User: The target is the putative 3-methyladenine DNA glycosylase of Staphylococcus aureus.

Target sequence: MDFVNNDTRQIAKNLLGVKVIYQDTTQTYTGYIVETEAYLGLNDRAAHGYGGKITPKVTSLYKRGGTIYAHVMHTHLLINFVTKSEGIPEGVLIRAIEPEEGLSAMFRNRGKKGYEVTNGPGKWTKAFNIPRAIDGATLNDCRLSIDTKNRKYPKDIIASPRIGIPNKGDWTHKSLRYTVKGNPFVSRMRKSDCMFPEDTWK

Starting nanobody: QLQLVESGGGLVQAGGSMRLSCAASGFNLNMVVGWHRQAPGKQRELVAKINAFGTYLDDSVKGRFTISRDNTKNTVYLQMNSLKVEDTAVYYCAASSRRTSSNWSYWGQGTQVTVSS

The predicted pose of the binder on its target:
Amino acid sequence: MDFVNNDTRQIAKNLLGVKVIYQDTTQTYTGYIVETEAYLGLNDRAAHGYGGKITPKVTSLYKRGGTIYAHVMHTHLLINFVTKSEGIPEGVLIRAIEPEEGLSAMFRNRGKKGYEVTNGPGKWTKAFNIPRAIDGATLNDCRLSIDTKNRKYPKDIIASPRIGIPNKGDWTHKSLRYTVKGNPFVSRMRKSDCMFPEDTWK
Amino acid sequence: QLQLVESGGGLVQAGGSMRLSCAASGFNLNMVVGWHRQAPGKQRELVAKINAFGTYLDDSVKGRFTISRDNTKNTVYLQMNSLKVEDTAVYYCAASSRRTSSNWSYWGQGTQVTVSS
Repeated sequence: MDFVNNDTRQIAKNLLGVKVIYQDTTQTYTGYIVETEAYLGLNDRAAHGYGGKITPKVTSLYKRGGTIYAHVMHTHLLINFVTKSEGIPEGVLIRAIEPEEGLSAMFRNRGKKGYEVTNGPGKWTKAFNIPRAIDGATLNDCRLSIDTKNRKYPKDIIASPRIGIPNKGDWTHKSLRYTVKGNPFVSRMRKSDCMFPEDTWK
Repeated sequence: QLQLVESGGGLVQAGGSMRLSCAASGFNLNMVVGWHRQAPGKQRELVAKINAFGTYLDDSVKGRFTISRDNTKNTVYLQMNSLKVEDTAVYYCAASSRRTSSNWSYWGQGTQVTVSS
């Protein structure tokens, strides 16, 4: 997947169904991305790179596409895949994963056994036991990787407003959140909208 | 090769209850296990399925049937309540190791359920 030369929104959509792999010394964790959000940098009032802001906390966001930008919010580790060339602060937040390998370990790491094990941006990172030190690493050249060959393809994708960004003008309402329709691992799903996970893929 | 053995079928009066068991040589957490049924002259239909996270029940049995799993016994149960004559069928346990499709790779031999009026 080309994180540098493609539109960040298109990358966010194309990441749905891609397999994420985290390997520590004793456990491999895998799952399929079911929810993403695009953050469009300089003009995006909801983005950490809005207005060209550069602080120590956002250094990785300005690196070359394919860099991992990880940051802590309210004790939760949030992981973004950086897009575009160096100096352009765009990226895709990975919000939720349908788990695969390492499920017993994920249950232990989360203390949960339901869809809530990985149905949120801080939940899947805790389930995978990903450390803050992943920040600034190059995707596929560290313990966190993606597999674009052994992946799933969504039956349907929904575009909707991003979560948790009130009072950002028009940006609050832009449909920059992409989800696999009906997948119960998507965050904040209503029970009536949930399908059996296997039925949400081609 | 995963082996599936159904048990618990038989004759029951309408309005009665019955529990089917599907014992396996081993289930892993990535497997989907389903109960299917086939009435005489009809196509096999999915009745219920279960994975590590939740269950599905066909609308025709919702509120009457439940599916559950005991991982310590490698067994999946179908609890059938308020049985109707139209529930009469051979019931098959099936399992799939693929999380990307509903393809059923392993099948039991089936157990007959007969509901009399």

All structures and binding changes here are computed predictions, not laboratory measurements.

What do N30H, K49W, F53L and G54Y do together?

Advisor: Binder Asn30 rests against target Glu100, while Lys49 contacts target Phe196 and salt-bridges Asp199. Phe53 nestles among the target's Leu103, Phe107, Gly114, Tyr115 and Phe185, and Gly54 grazes its Tyr115 and Phe196. The result is a large predicted loss, with no reliable pose. Losing the salt bridge and aromatic packing may contribute, but no substitution is isolated.

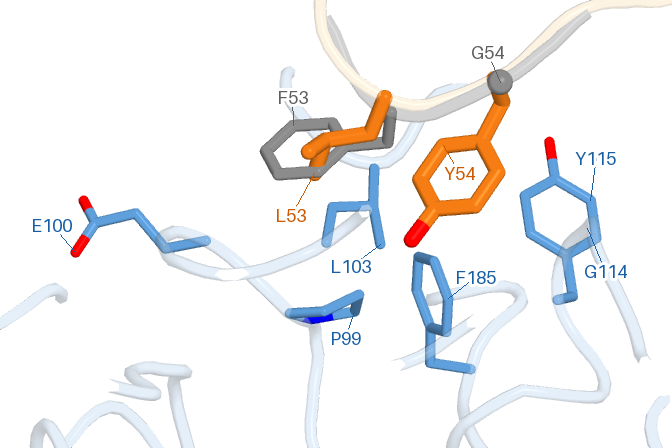
F53L and G54Y near target Leu103, Tyr115 and Phe185, old binder overlaid on the new pose, with old side chains gray, new ones orange and target residues blue. Throughout, dashed lines are the polar contacts of just the one model drawn; the discussion ignores those that don't recur across predictions.

User: What about V32N?

Advisor: Val32, in CDR1, lies against target Phe196 and Glu198. This design badly underperforms in silico and cannot be placed confidently. A polar amide probably suits the phenylalanine ring less than valine does.

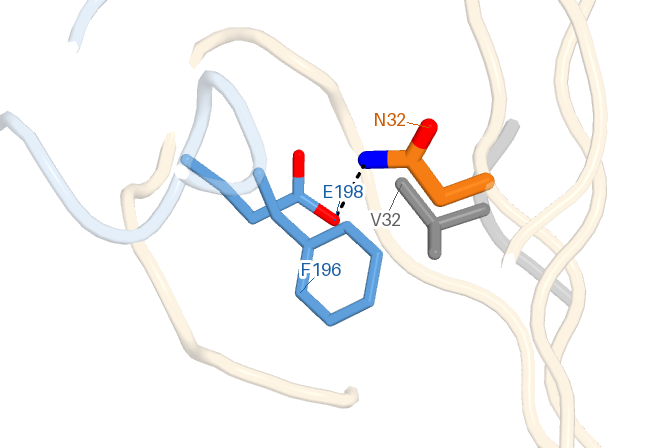
V32N beside target Phe196 and Glu198.

User: And T55I?

Advisor: Thr55, in CDR2, only brushes target Phe196. Predicted binding is essentially unchanged, so the starting nanobody remains the working design. Isoleucine is just as peripheral, which may explain why. Elsewhere, binder Arg98 gains bonds to target Glu98 and Pro99, while binder Leu29 leaves target Leu103.

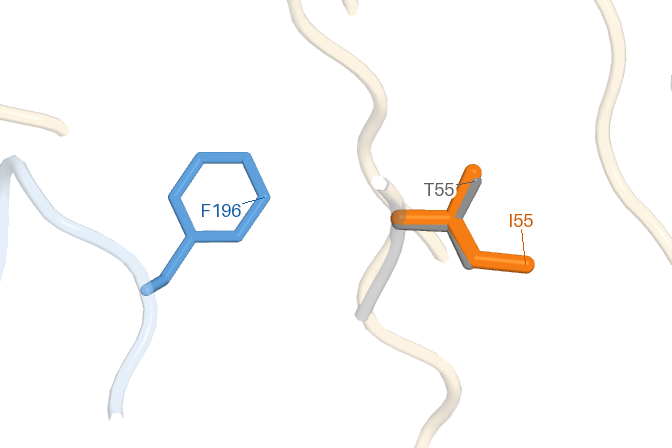
T55I beside target Phe196.

User: How does Y56V fare?

Advisor: Tyr56, in CDR2, leans on target Phe196. Valine brings a slight predicted gain and enters the working design. It keeps that contact, suggesting a ring is unnecessary here, though the contacts don't explain the improvement.

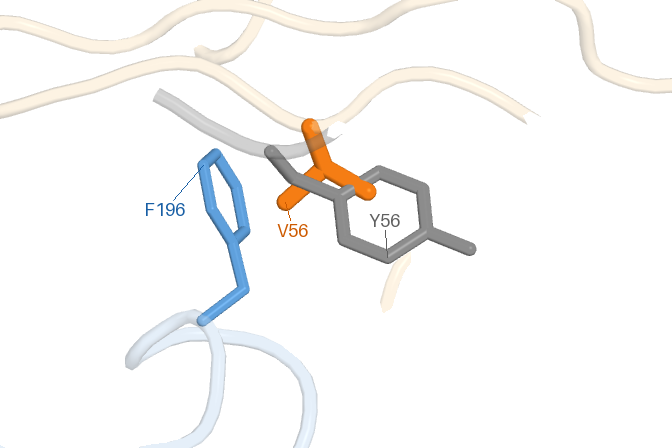
Y56V beside target Phe196.

User: What happens with N30D, V56R, T100F and S102T?

Advisor: Asn30 meets target Glu100, and Val56 meets target Phe196. In CDR3, Thr100 skims the target's Glu198 and Lys202, and Ser102 its Asp199. This is a far poorer predicted binder, with no dependable pose to show why.

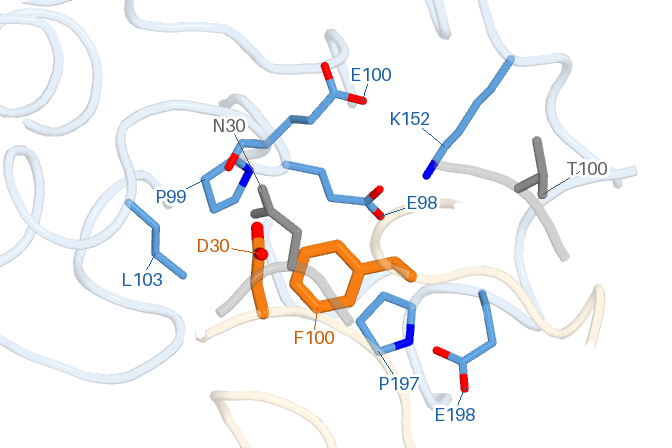
T100F and N30D near target Glu98, Glu100, Leu103 and Pro197, old binder overlaid.

User: And N30D with R99P?

Advisor: Asn30 touches target Glu100, while Arg99 in CDR3 just reaches target Lys152. The pair underperforms heavily in silico, leaving the pose uncertain. Aspartate might repel the glutamate, or proline might constrain the loop unfavorably in this setting.

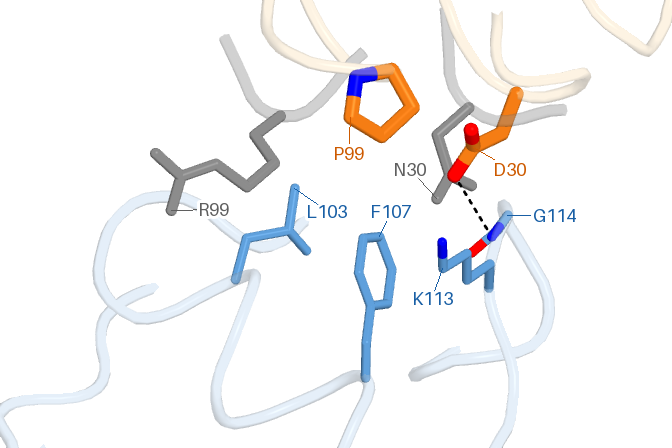
N30D and R99P with target Leu103, Phe107, Lys113 and Gly114, old binder overlaid.

User: What about N30D with R98G?

Advisor: Asn30 sits against target Glu100. Binder Arg98 hydrogen-bonds to the target's Pro99 backbone and Lys152, and both packs and pairs its charge with target Glu198. A large predicted loss follows, without a trustworthy pose. Both substitutions make the binder more negative near an acidic surface, a possible cause.

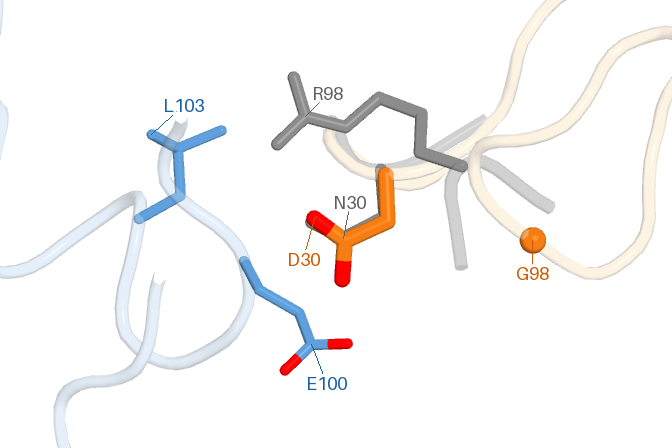
R98G and N30D with target Glu100 and Leu103, old binder overlaid.

User: How about N30D, V56R, S97K and T100F?

Advisor: Asn30 and Val56 contact target Glu100 and Phe196 respectively, Ser97 has no consistent partner, and Thr100 grazes target Glu198 and Lys202. The design is a much poorer predicted binder. Its placement is too uncertain to reveal a cause.

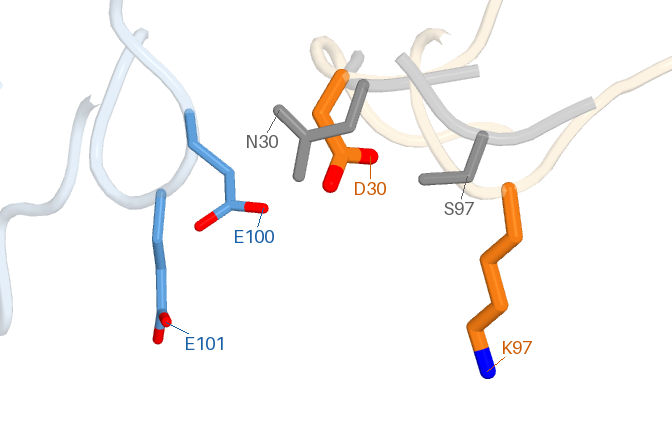
N30D and S97K with target Glu100 and Glu101.

User: What does R98G do alone?

Advisor: Arg98 engages target Pro99, Lys152 and Glu198. Predicted binding holds about level, and the working design keeps arginine. Glycine retains the backbone hydrogen bond to Lys152, while binder Ser101 settles against target Glu198 and Asp199, perhaps compensating. This implicates N30D in their earlier pairing.

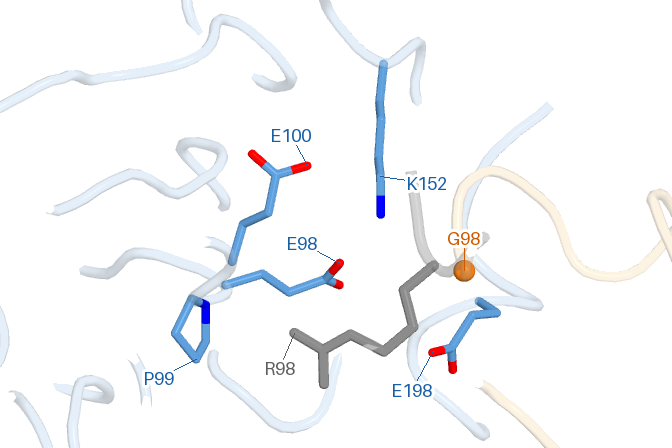
R98G near target Pro99, Lys152 and Glu198.

User: And V32A with R98G?

Advisor: Val32 contacts target Phe196 and Glu198, and Arg98 has the partners just described. The predicted loss is large, and no clear pose emerges. Since R98G alone is tolerated, V32A is the likely cause. Like asparagine, alanine may lack the nonpolar bulk this arrangement needs.

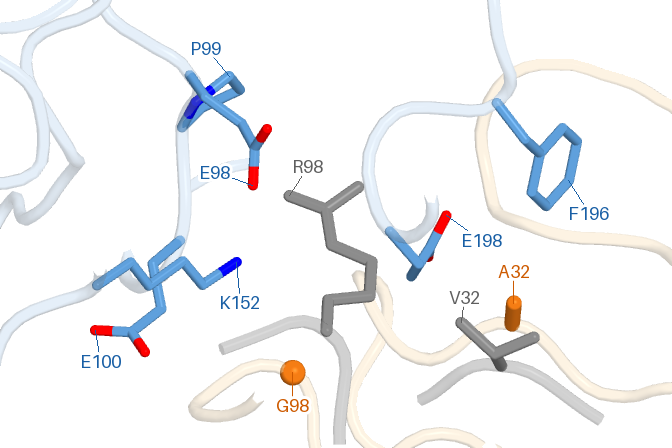
R98G and V32A near target Lys152, Phe196 and Glu198.

User: What comes of N30D, V56R, R99P and N103T?

Advisor: Asn30 touches target Glu100, Val56 touches target Phe196, Arg99 brushes target Lys152, and Asn103 has no regular partner. The combination outperforms the working design in silico and replaces it.

The pose shifts. Asp30 packs against target Leu103 and hydrogen-bonds to Ser104 and the backbones of both. Arg56 lies on target Phe196 and salt-bridges Glu198 and Asp199. Binder Pro99 meets target Glu100, while Thr103 stays unengaged. Binder Leu29 leaves target Leu103 and joins binder Ala52 on target Phe107, Lys49 pairs with target Glu198, and Val32 loses its contacts.

N30D, V56R and R99P each appeared in poorer designs, so the benefit probably depends on the combination and its new pose.

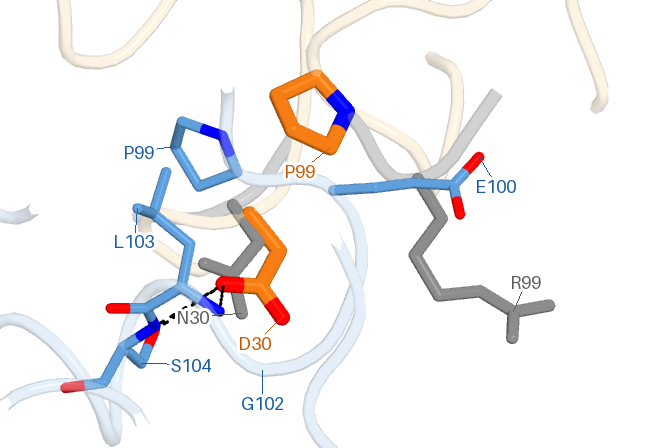
N30D and R99P near target Glu100, Leu103 and Ser104, old binder overlaid.

User: How do D30Y and A52I fare?

Advisor: Asp30 hydrogen-bonds to target Leu103 and Ser104, and Ala52 sits against target Phe107. This makes a far poorer predicted binder, lacking a reliable pose. Tyrosine may forfeit those hydrogen bonds, or isoleucine may crowd the ring.

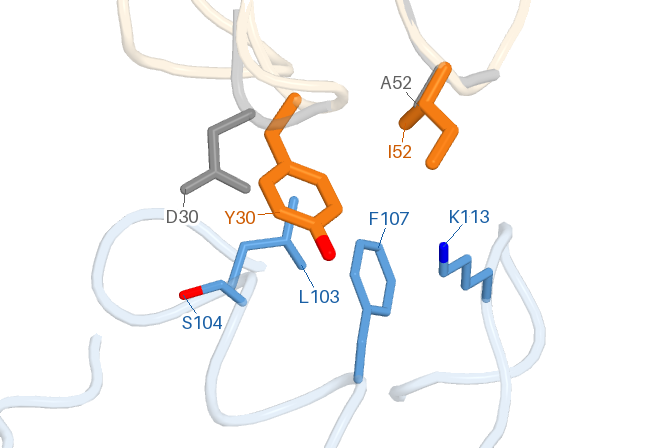
D30Y and A52I near target Leu103, Ser104 and Phe107, old binder overlaid.

User: What about T100F with S102T?

Advisor: Thr100 now contacts target Glu98, and Ser102 has no lasting contact. The predicted gain is large, and both substitutions are carried forward. Phe100 keeps Glu98 and adds target Phe185 and Pro197, while Thr102 grazes target Glu198. The ring plausibly covers nonpolar surface beyond threonine's reach, though neither substitution is isolated. Both appeared in a poorer design before the pose shifted, so context seems to matter.

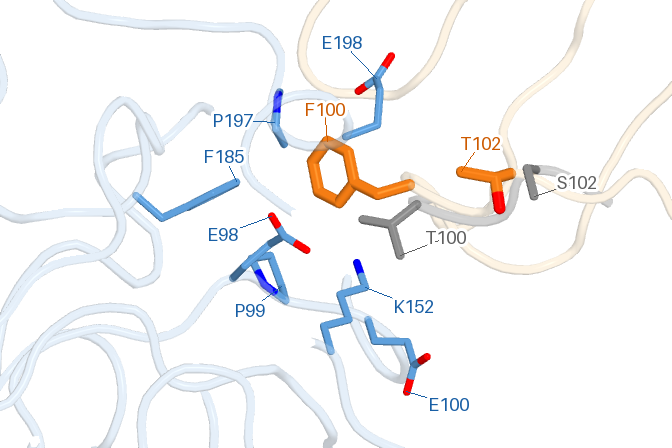
T100F and S102T near target Glu98, Phe185, Pro197 and Glu198.

User: And L57Y?

Advisor: Leu57, in CDR2, makes no consistent target contact. The design slightly outperforms in silico and becomes the working design. Tyrosine finds no partner either, though binder Asp30 gains contact with target Glu101. Any effect is presumably indirect.

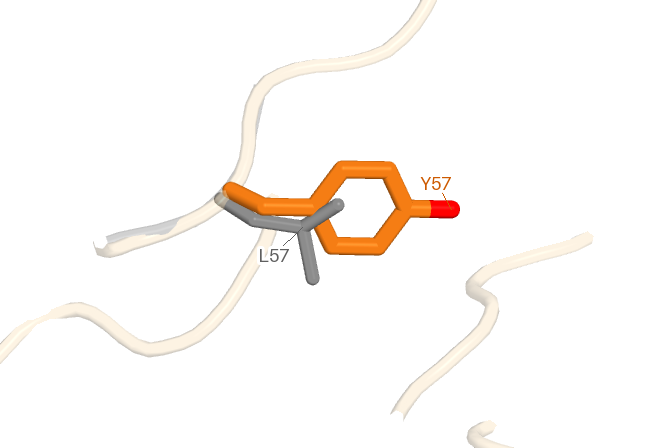
L57Y, with no target residue close enough to draw.

User: What does T102N do?

Advisor: Thr102 now rests on target Glu198. There is no appreciable predicted change, so threonine stays. Asparagine loses that contact, while binder Arg98 is no longer near the like-charged target Lys19. These effects may cancel, or both may be minor.

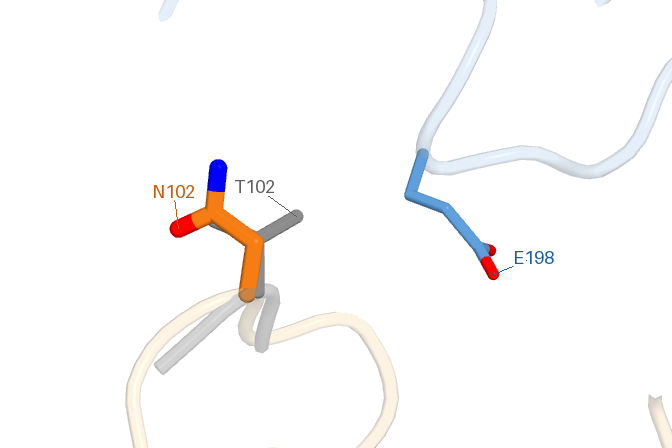
T102N beside target Glu198.

User: Which design is best overall, and what does this target want?

Advisor: The best carries N30D, Y56R, L57Y, R99P, T100F, S102T and N103T. It is a far better predicted binder than the start, with a confidently modelled interface.

Final sequence: QLQLVESGGGLVQAGGSMRLSCAASGFNLDMVVGWHRQAPGKQRELVAKINAFGTRYDDSVKGRFTISRDNTKNTVYLQMNSLKVEDTAVYYCAASSRPFSTTWSYWGQGTQVTVSS

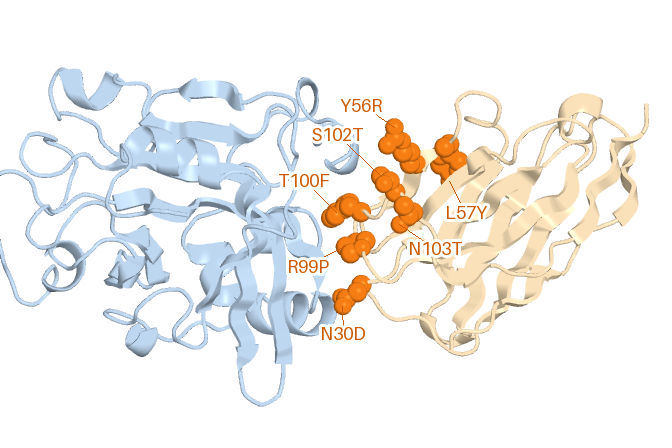
The final complex, target pale blue and binder pale orange, with side chains that differ from the start as orange spheres.

The predictions favor aromatic rings on the target's nonpolar patches: binder Phe53 among target Leu103, Phe107, Tyr115, Val117 and Phe185, and binder Phe100 against target Phe185 and Pro197. Binder Leu29 and Ala52 add nonpolar packing on target Phe107.

They also favor positive side chains at binder positions 49 and 56, facing the target's acidic Glu198 and Asp199. Binder Asp30 suits the target backbone at Gly102 and Leu103, where a helix begins, but features in gains only alongside binder Arg56, Pro99 and Thr103. Binder positions 55, 98 and 102 appear more tolerant.

The predictions argue against enlarging binder positions 30 and 52 together, against the combination that replaces Lys49 and Phe53, and against a smaller or polar residue at position 32 while it contacts target Phe196.